Researcher: The target is the D-alanyl carrier protein from Verrucomicrobiota.

Target sequence: MSTSFSEKVLQLVASVAETDEVRTNLDLPLYDNQLFDSIRTVELMIRIEEEFGLKISPAEFERENWLTPRKIIADLERRLQVKV

Starting minibinder sequence: MNFLKNMSKRDAAVAILWAVYEYISIQGEPPEEVEEILRELGRIFPDDPRIQRLIKLLLRKIERNQ

Modelled complex:
């Protein structure tokens, strides 16, 4: 079967966090474990735009939506459902 | 250069990198000076792989917008 959206997101998150643990623990706290910070957050934003064409404004960013891989997937699913 | 405290310099670099990304997100095509700023930040933090990677991504994004 084709690679799911969530699987593609996890590949990006794993790359940015430099760990495959995000693939097996979707509730892994990313900022509390110092796997993410402000720099890596912008890195992921850029990678998301490159992969999905989705622009995430730093001014509208809320860290609470990206605390875990599961939350990142949910946030991106929500953003991709916004249609003209 | 290296005698500046990394905590203060790093905090400034993070703020600058956020501002550069925000600028590109809004304007799309930043002034040419932005590329030099990014290269200077790279020289200030030669051993910081996170900053180095982000700088490379931002430079690539700028090239694609040209």
């Amino acid at each position: 079967m084709s690679t799911s959206f969530s699987e593609k997101v996890l590949q990006l998150v794993a790359s940015v966090a430099e760990t495959d643990e995000v693939r097996t623990n979707l509730d892994l706290p990313l900022y509390d474990n110092q796997l993410f910070d402000s720099i890596r957050t912008v890195e992921l934003m850029i990678r998301i735009e490159e992969e999905f064409g989705l622009k995430i404004s730093p001014a509208e960013f809320e860290r609470e939506n990206w605390l875990t891989p599961r939350k990142i997937i949910a946030d991106l699913e929500r953003r991709l459902q916004v249609k003209v | 250069m290296n005698f500046l405290k990394n905590m203060s310099k790093r905090d400034a670099a993070v703020a600058i990198l956020w501002a550069v990304y925000e600028y590109i997100s809004i304007q799309g095509e930043p002034p040419e000076e932005v590329e030099e700023i990014l290269r200077e930040l790279g020289r200030i933090f030669p051993d910081d792989p996170r900053i180095q990677r982000l700088i490379k991504l931002l430079l690539r994004k700028i090239e694609r917008n040209q």

Modeller: All the structures and binding effects we discuss are computed, not measured.

Researcher: Does glutamate in place of the binder's Arg50 improve predicted binding?

Modeller: No, it's roughly neutral. In helix 3, the arginine forms a salt bridge with target Glu18 and a hydrogen bond to the Val16 backbone, but lies near the like-charged Arg40. Glutamate pairs with Arg40 and touches Ile39, yet approaches the acidic Asp37. The trade seems even, and Arg50 stays.

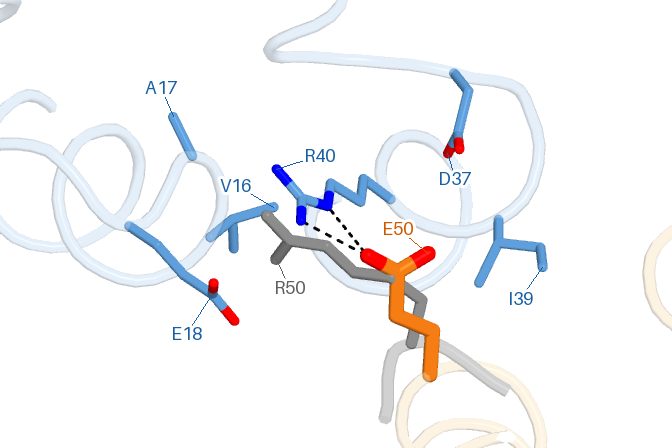
Glutamate in place of Arg50 near target Glu18, Asp37 and Arg40, with the old side chain gray, the new one orange and target residues blue. Throughout, dashed lines are the polar contacts of just the one model drawn; the discussion ignores those that don't recur across predictions.

Researcher: Consider tyrosine in place of the binder's Glu22. Does it raise, lower or preserve binding?

Modeller: The prediction is that it preserves it. Glu22, in helix 1, rests against target Pro58. The ring also reaches Ala59, without apparent benefit, so it isn't kept.

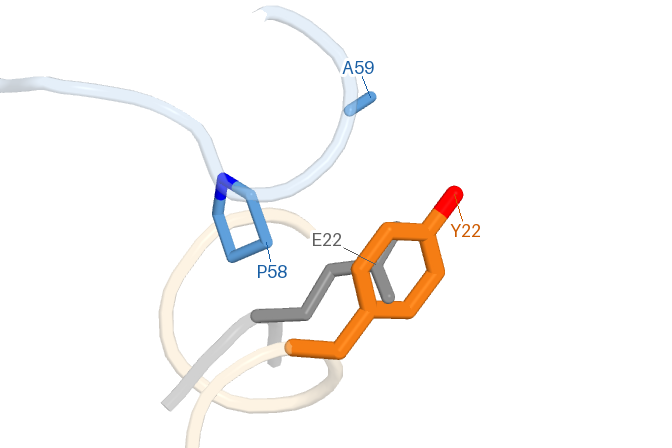
Tyrosine in place of Glu22, beside target Pro58 and Ala59.

Researcher: What is the predicted effect of glutamine in place of that same Glu22?

Modeller: None. Glutamine keeps the contact with target Pro58, suggesting that the charge matters little here. The starting design stands.

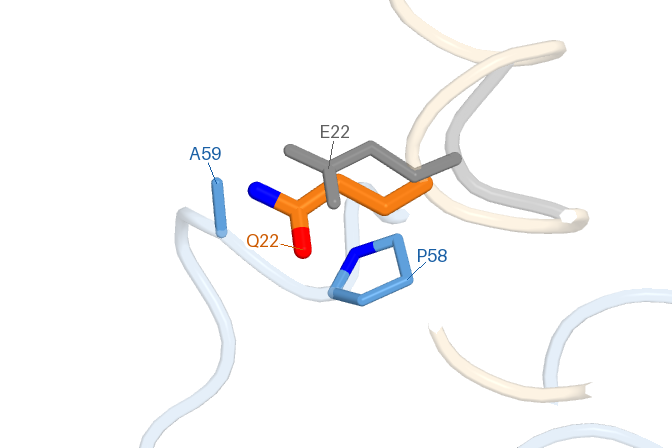
Glutamine in place of Glu22, beside target Pro58 and Ala59.

Researcher: Will the target be bound less tightly with glycine in place of the binder's Arg50?

Modeller: No, about equally tightly in the model. Glycine gives up the arginine's contacts and only grazes target Ile39. Perhaps the attraction to Glu18 and repulsion from Arg40 roughly cancel. Arg50 remains.

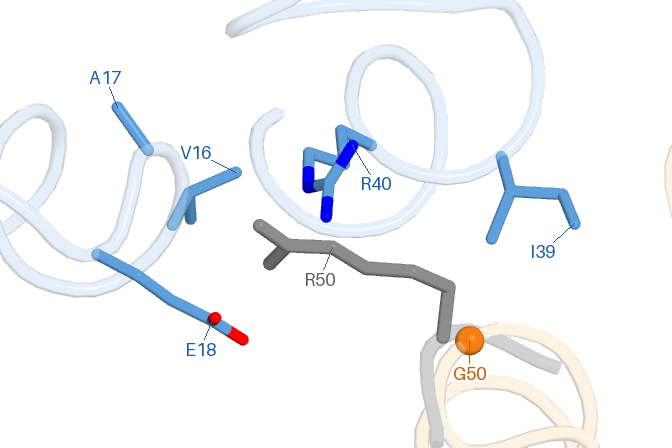
Glycine in place of Arg50, near target Glu18, Ile39 and Arg40.

Researcher: Do phenylalanine in place of Tyr21 and proline in place of Ile51, both on the binder, weaken the interaction?

Modeller: Yes, they are predicted to weaken it, and both are dropped. Tyr21 lies against target Val42, Met45, Ile46 and Pro58 and hydrogen-bonds to the Ile56 backbone, while Ile51 just brushes Ile39. The mutant has no reliable placement, so its contacts are unknown. Losing the hydroxyl could hurt, as could proline distorting helix 3.

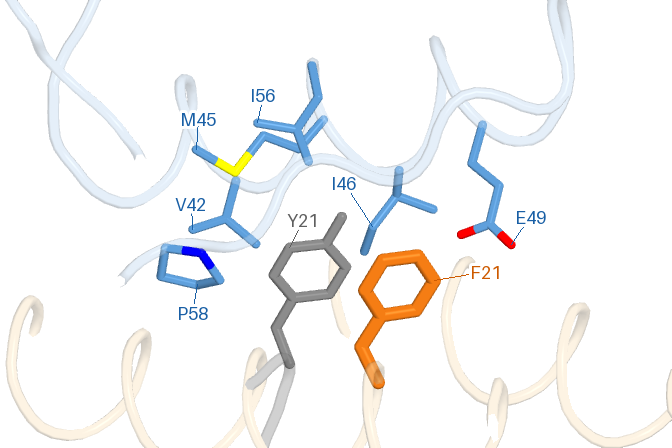
Phenylalanine in place of Tyr21, among target Val42, Met45, Ile46, Ile56 and Pro58.

Researcher: Does asparagine in place of the binder's Arg64 improve binding?

Modeller: No, the computed effect is roughly neutral. The end of helix 3 loses its salt bridge to target Glu50, while binder Val14 picks up target Ser38. That bridge looks dispensable, but the mutation isn't adopted.

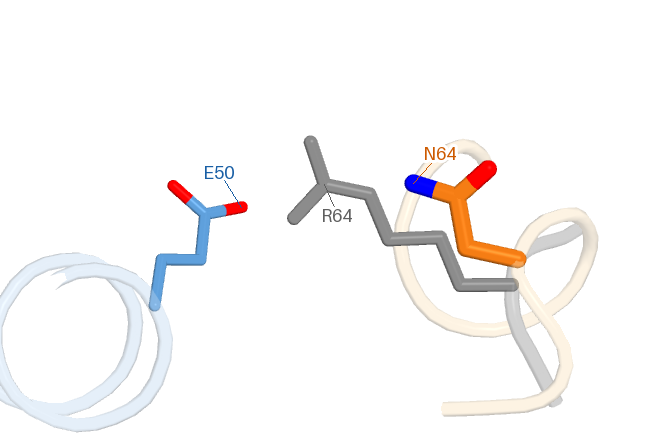
Asparagine in place of Arg64, near target Glu50.

Researcher: Consider histidine in place of Arg64 instead. Does binding rise, fall or hold?

Modeller: It is predicted to hold, and Arg64 stays. Histidine makes no lasting target contact either. Possibly the loss is cheap because binder Arg60 also pairs with target Glu50.

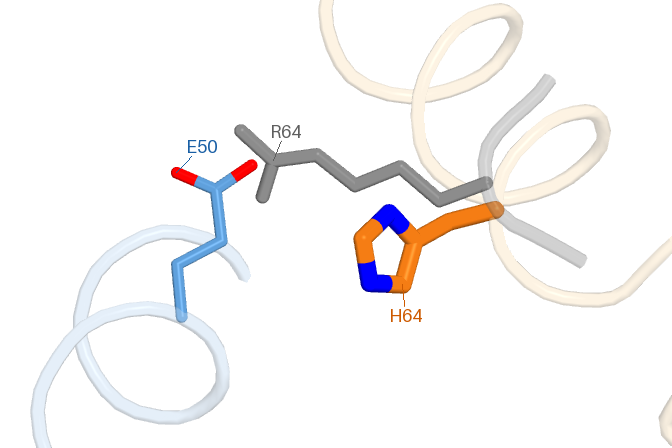
Histidine in place of Arg64, near target Glu50.

Researcher: What verdict describes the binding effect of tryptophan in place of the binder's Arg10, with aspartate in place of Arg50?

Modeller: Improvement, and the predicted gain is large. Arg10, in helix 1, hardly reaches target Ile39, whereas tryptophan's broad ring settles against Ile39 and Asp37. Asp50 turns repulsion from target Arg40 into a salt bridge, though it sits near the acidic Glu18 and Asp37. Glutamate's neutral result there hints that the ring matters, but this step can't divide the credit. This becomes the best design so far.

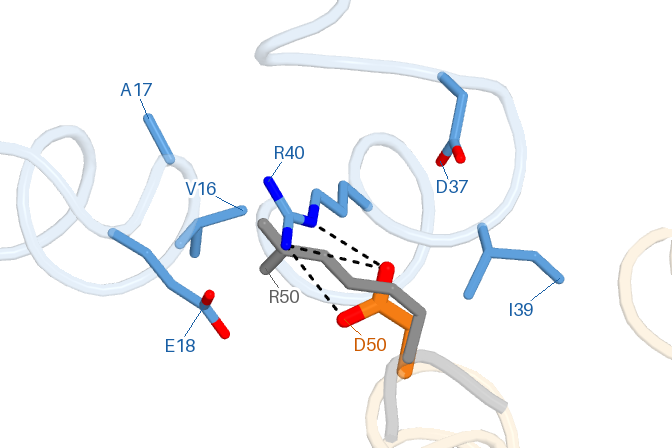
Aspartate in place of Arg50, near target Glu18, Asp37 and Arg40.

Researcher: Will the target be held less tightly with isoleucine in place of the binder's Leu41?

Modeller: No, about as tightly as by the best design so far, the model says. Neither residue at this helix 2 position steadily touches the target. Binder Trp18 loses a hydrogen bond to the target's Ser38 backbone, at no evident cost. Leu41 stays.

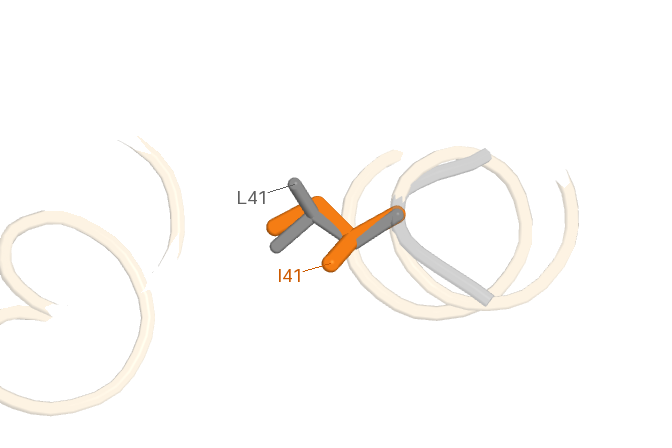
Isoleucine in place of Leu41, with no target residue close enough to draw.

Researcher: Does valine in place of the binder's Leu54 weaken the interaction?

Modeller: No, it is predicted to tighten. Valine keeps leucine's contacts with target Ile39 and Val42 and adds Glu43. Binder Asp50 now touches Ile39 and nears the like-charged Glu43, while binder Leu57 leaves Glu43. The shorter side chain may let helix 3 seat more snugly. Val54 joins the best design so far.

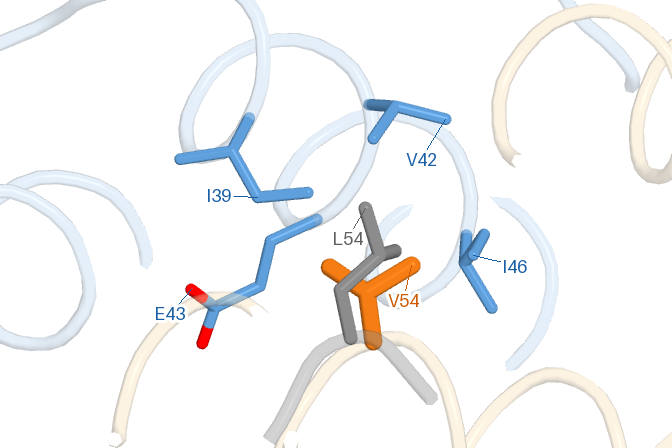
Valine in place of Leu54, against target Ile39, Val42 and Glu43.

Researcher: Do phenylalanine in place of the binder's Glu22 and tryptophan in place of Asp50 improve binding?

Modeller: No, they make predicted binding far worse, and neither is kept. Phenylalanine still meets target Pro58. Tryptophan touches Ile39 and Arg40 and escapes the nearby acids' repulsion, but forfeits the Arg40 salt bridge. Since position 22 tolerates tyrosine and position 50 glycine in the starting design, I suspect tryptophan's bulk, though neither mutation is isolated.

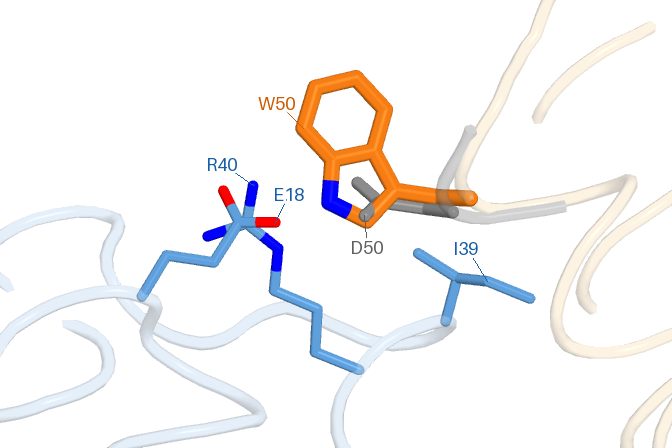
Tryptophan in place of Asp50, near target Glu18, Ile39 and Arg40.

Researcher: Consider tryptophan in place of the binder's Leu57. Does it raise, lower or preserve binding?

Modeller: It lowers it in the prediction. Leu57, in helix 3, nestles against target Ile46 and Arg47. Tryptophan keeps both and reaches Glu50, but binder Arg60 loses its salt bridge to that glutamate. The ring may crowd the site, and Leu57 stays.

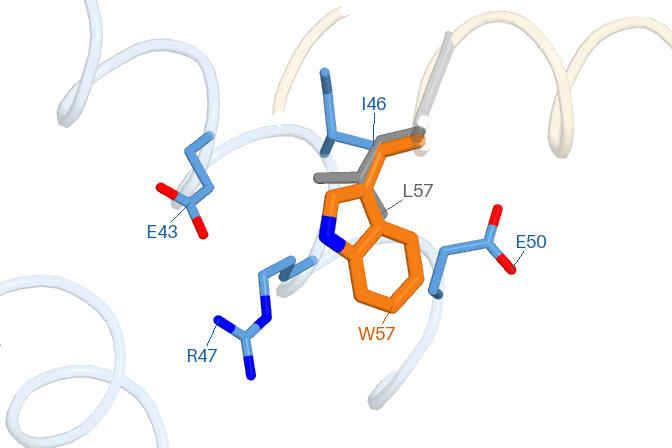
Tryptophan in place of Leu57, near target Ile46, Arg47 and Glu50.

Researcher: And, asparagine in place of Leu57?

Modeller: Decline, a steep one as computed, so it is discarded. Asparagine loses target Arg47 and sets a polar amide against the hydrophobic Ile46, probably a poor match. A new hydrogen bond from binder Tyr21 to the target's Met45 backbone doesn't compensate.

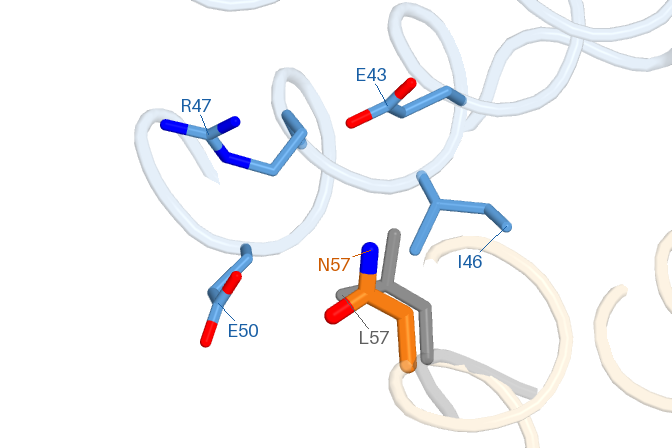
Asparagine in place of Leu57, near target Ile46 and Arg47.

Researcher: Will the target be bound less tightly with histidine in place of the binder's Tyr21 and leucine in place of Val54?

Modeller: Yes, much less tightly, by prediction. Histidine keeps tyrosine's hydrophobic neighbours but is smaller and more polar, and lacks the hydrogen bond Tyr21 now makes to target Glu49. Leucine loses target Glu43 and undoes an earlier gain. Both plausibly contribute, and neither is carried forward.

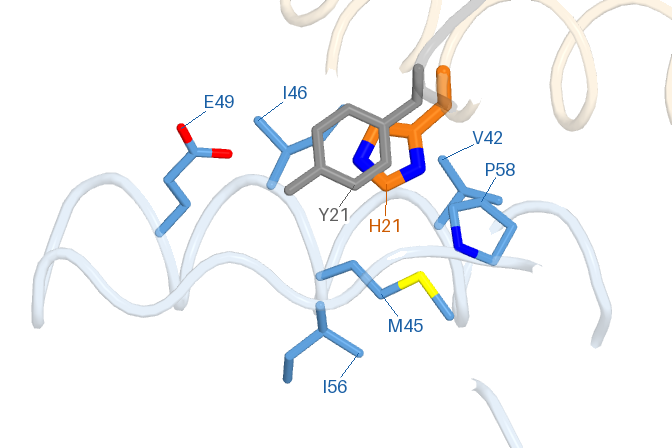
Histidine in place of Tyr21, among target Val42, Met45, Ile46, Glu49 and Pro58.

Researcher: Does valine in place of the binder's Leu57 weaken the interaction?

Modeller: Yes, it is expected to weaken it greatly. Valine touches target Ile46 but falls short of Arg47. Being hydrophobic is apparently not enough here without leucine's reach and shape, so Leu57 remains.

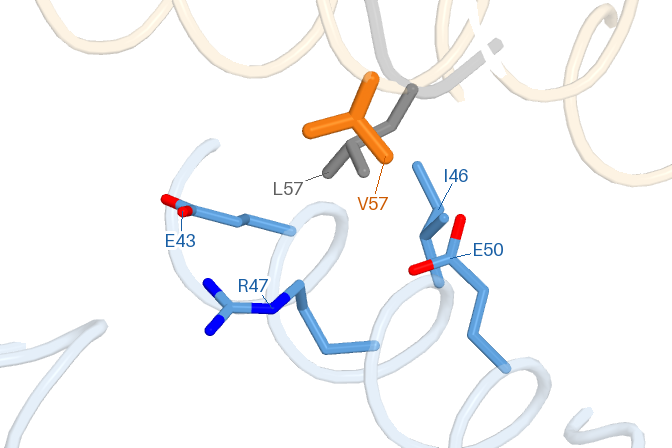
Valine in place of Leu57, near target Ile46 and Arg47.

Researcher: Does serine in place of the binder's Trp10 improve binding?

Modeller: No, it makes modelled binding worse. Tryptophan covers target Ile39, while serine has no stable contact. Binder Glu22 gains target Ala59 and binder Leu57 regains target Glu43, but that isn't enough. This single mutation supports a contribution from the ring itself, and Trp10 stays.

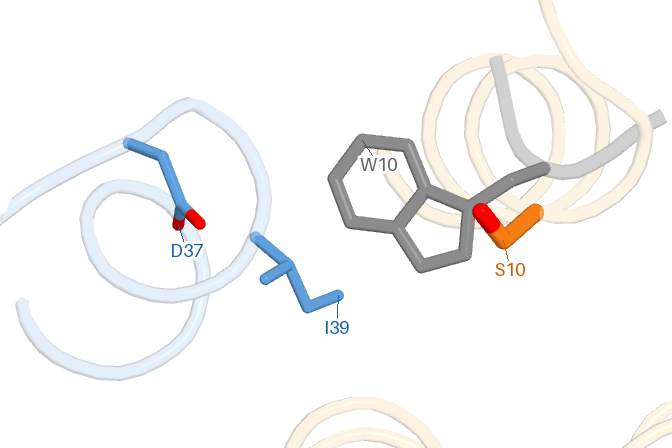
Serine in place of Trp10, near target Asp37 and Ile39.

Researcher: Consider glutamate in place of the binder's Arg53, with isoleucine in place of Leu57. Do they raise, lower or preserve binding?

Modeller: They lower predicted binding sharply. Arg53, in helix 3, forms salt bridges with target Glu18 and Glu43. Glutamate loses both and faces Glu43 with a like charge. Isoleucine retains target Ile46 and Arg47, though its branching may fit less well. Charge reversal is a likely cause, but the effects can't be separated. Both are dropped.

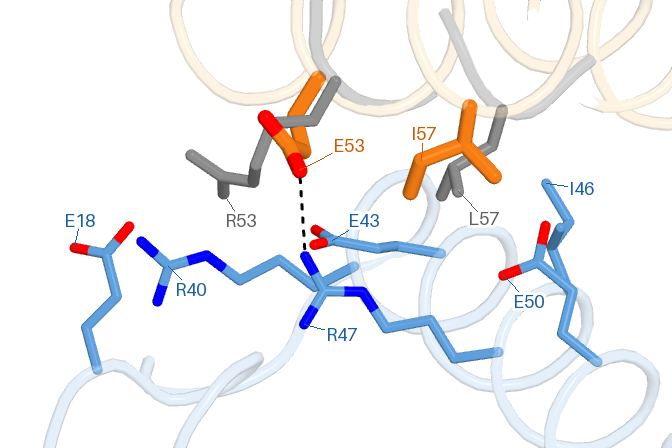
Glutamate in place of Arg53 and isoleucine in place of Leu57, near target Glu18, Glu43, Ile46 and Arg47.

Researcher: What does valine in place of the binder's Ser25 do to binding?

Modeller: Improvement, in the prediction, and it is kept. Serine, in helix 1, only skims target Lys55, whereas valine rests on Glu49. Binder Tyr21 moves its hydrogen bond from that glutamate to the target's Ile56 backbone and leans on Ile56, while binder Ile26 meets target Lys55. The added nonpolar bulk seems to settle the helix against this loop.

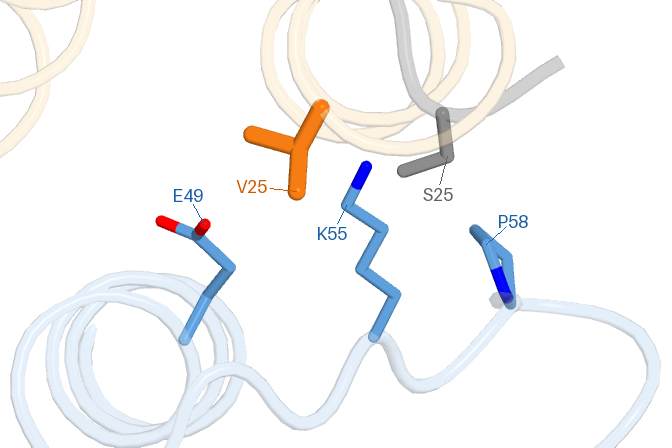
Valine in place of Ser25, near target Glu49, Lys55 and Pro58.

Researcher: Which design is best overall?

Modeller: The one with Trp10, Val25, Asp50 and Val54. It is predicted to bind far better than the start, with a confidently modelled interface.

Final sequence: MNFLKNMSKWDAAVAILWAVYEYIVIQGEPPEEVEEILRELGRIFPDDPDIQRVIKLLLRKIERNQ

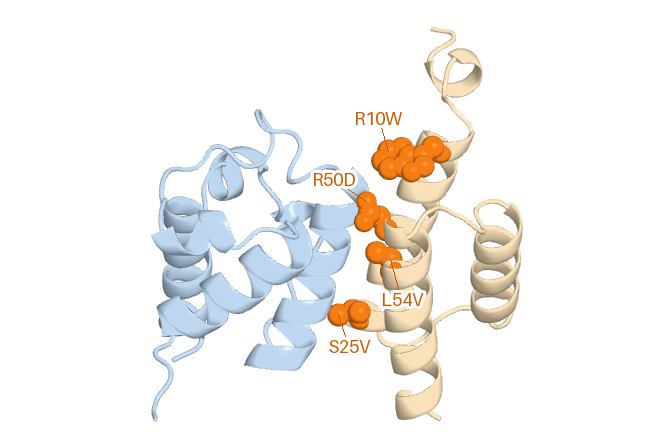
The final complex, with the target pale blue, the binder pale orange and side chains that differ from the start as orange spheres.

Researcher: What does this target want from a binder?

Modeller: The predictions favor nonpolar cover for the target's Ile39, Val42, Met45, Ile46 and Pro58. Binder helix 1 supplies a large ring at position 10, a tyrosine at 21 that both packs and hydrogen-bonds, and a small hydrophobic residue at 25. Val14 and Trp18 also sit in the interface, though their alternatives are untested. In helix 3, compact valine suits position 54 and leucine suits 57.

Around that patch, the favored design pairs binder Arg53 with target Glu18 and Glu43, Asp50 with target Arg40, Arg60 with target Glu50, and Lys61 with target Glu49. Not every salt bridge matters, and binder positions 22 and 64 look tolerant.

The predictions argue against shorter, polar or much bulkier side chains at binder position 57, and against serine at 10. Less certainly, since these come with other mutations, they disfavor replacing Tyr21, or placing tryptophan at 50, proline at 51 or glutamate at 53.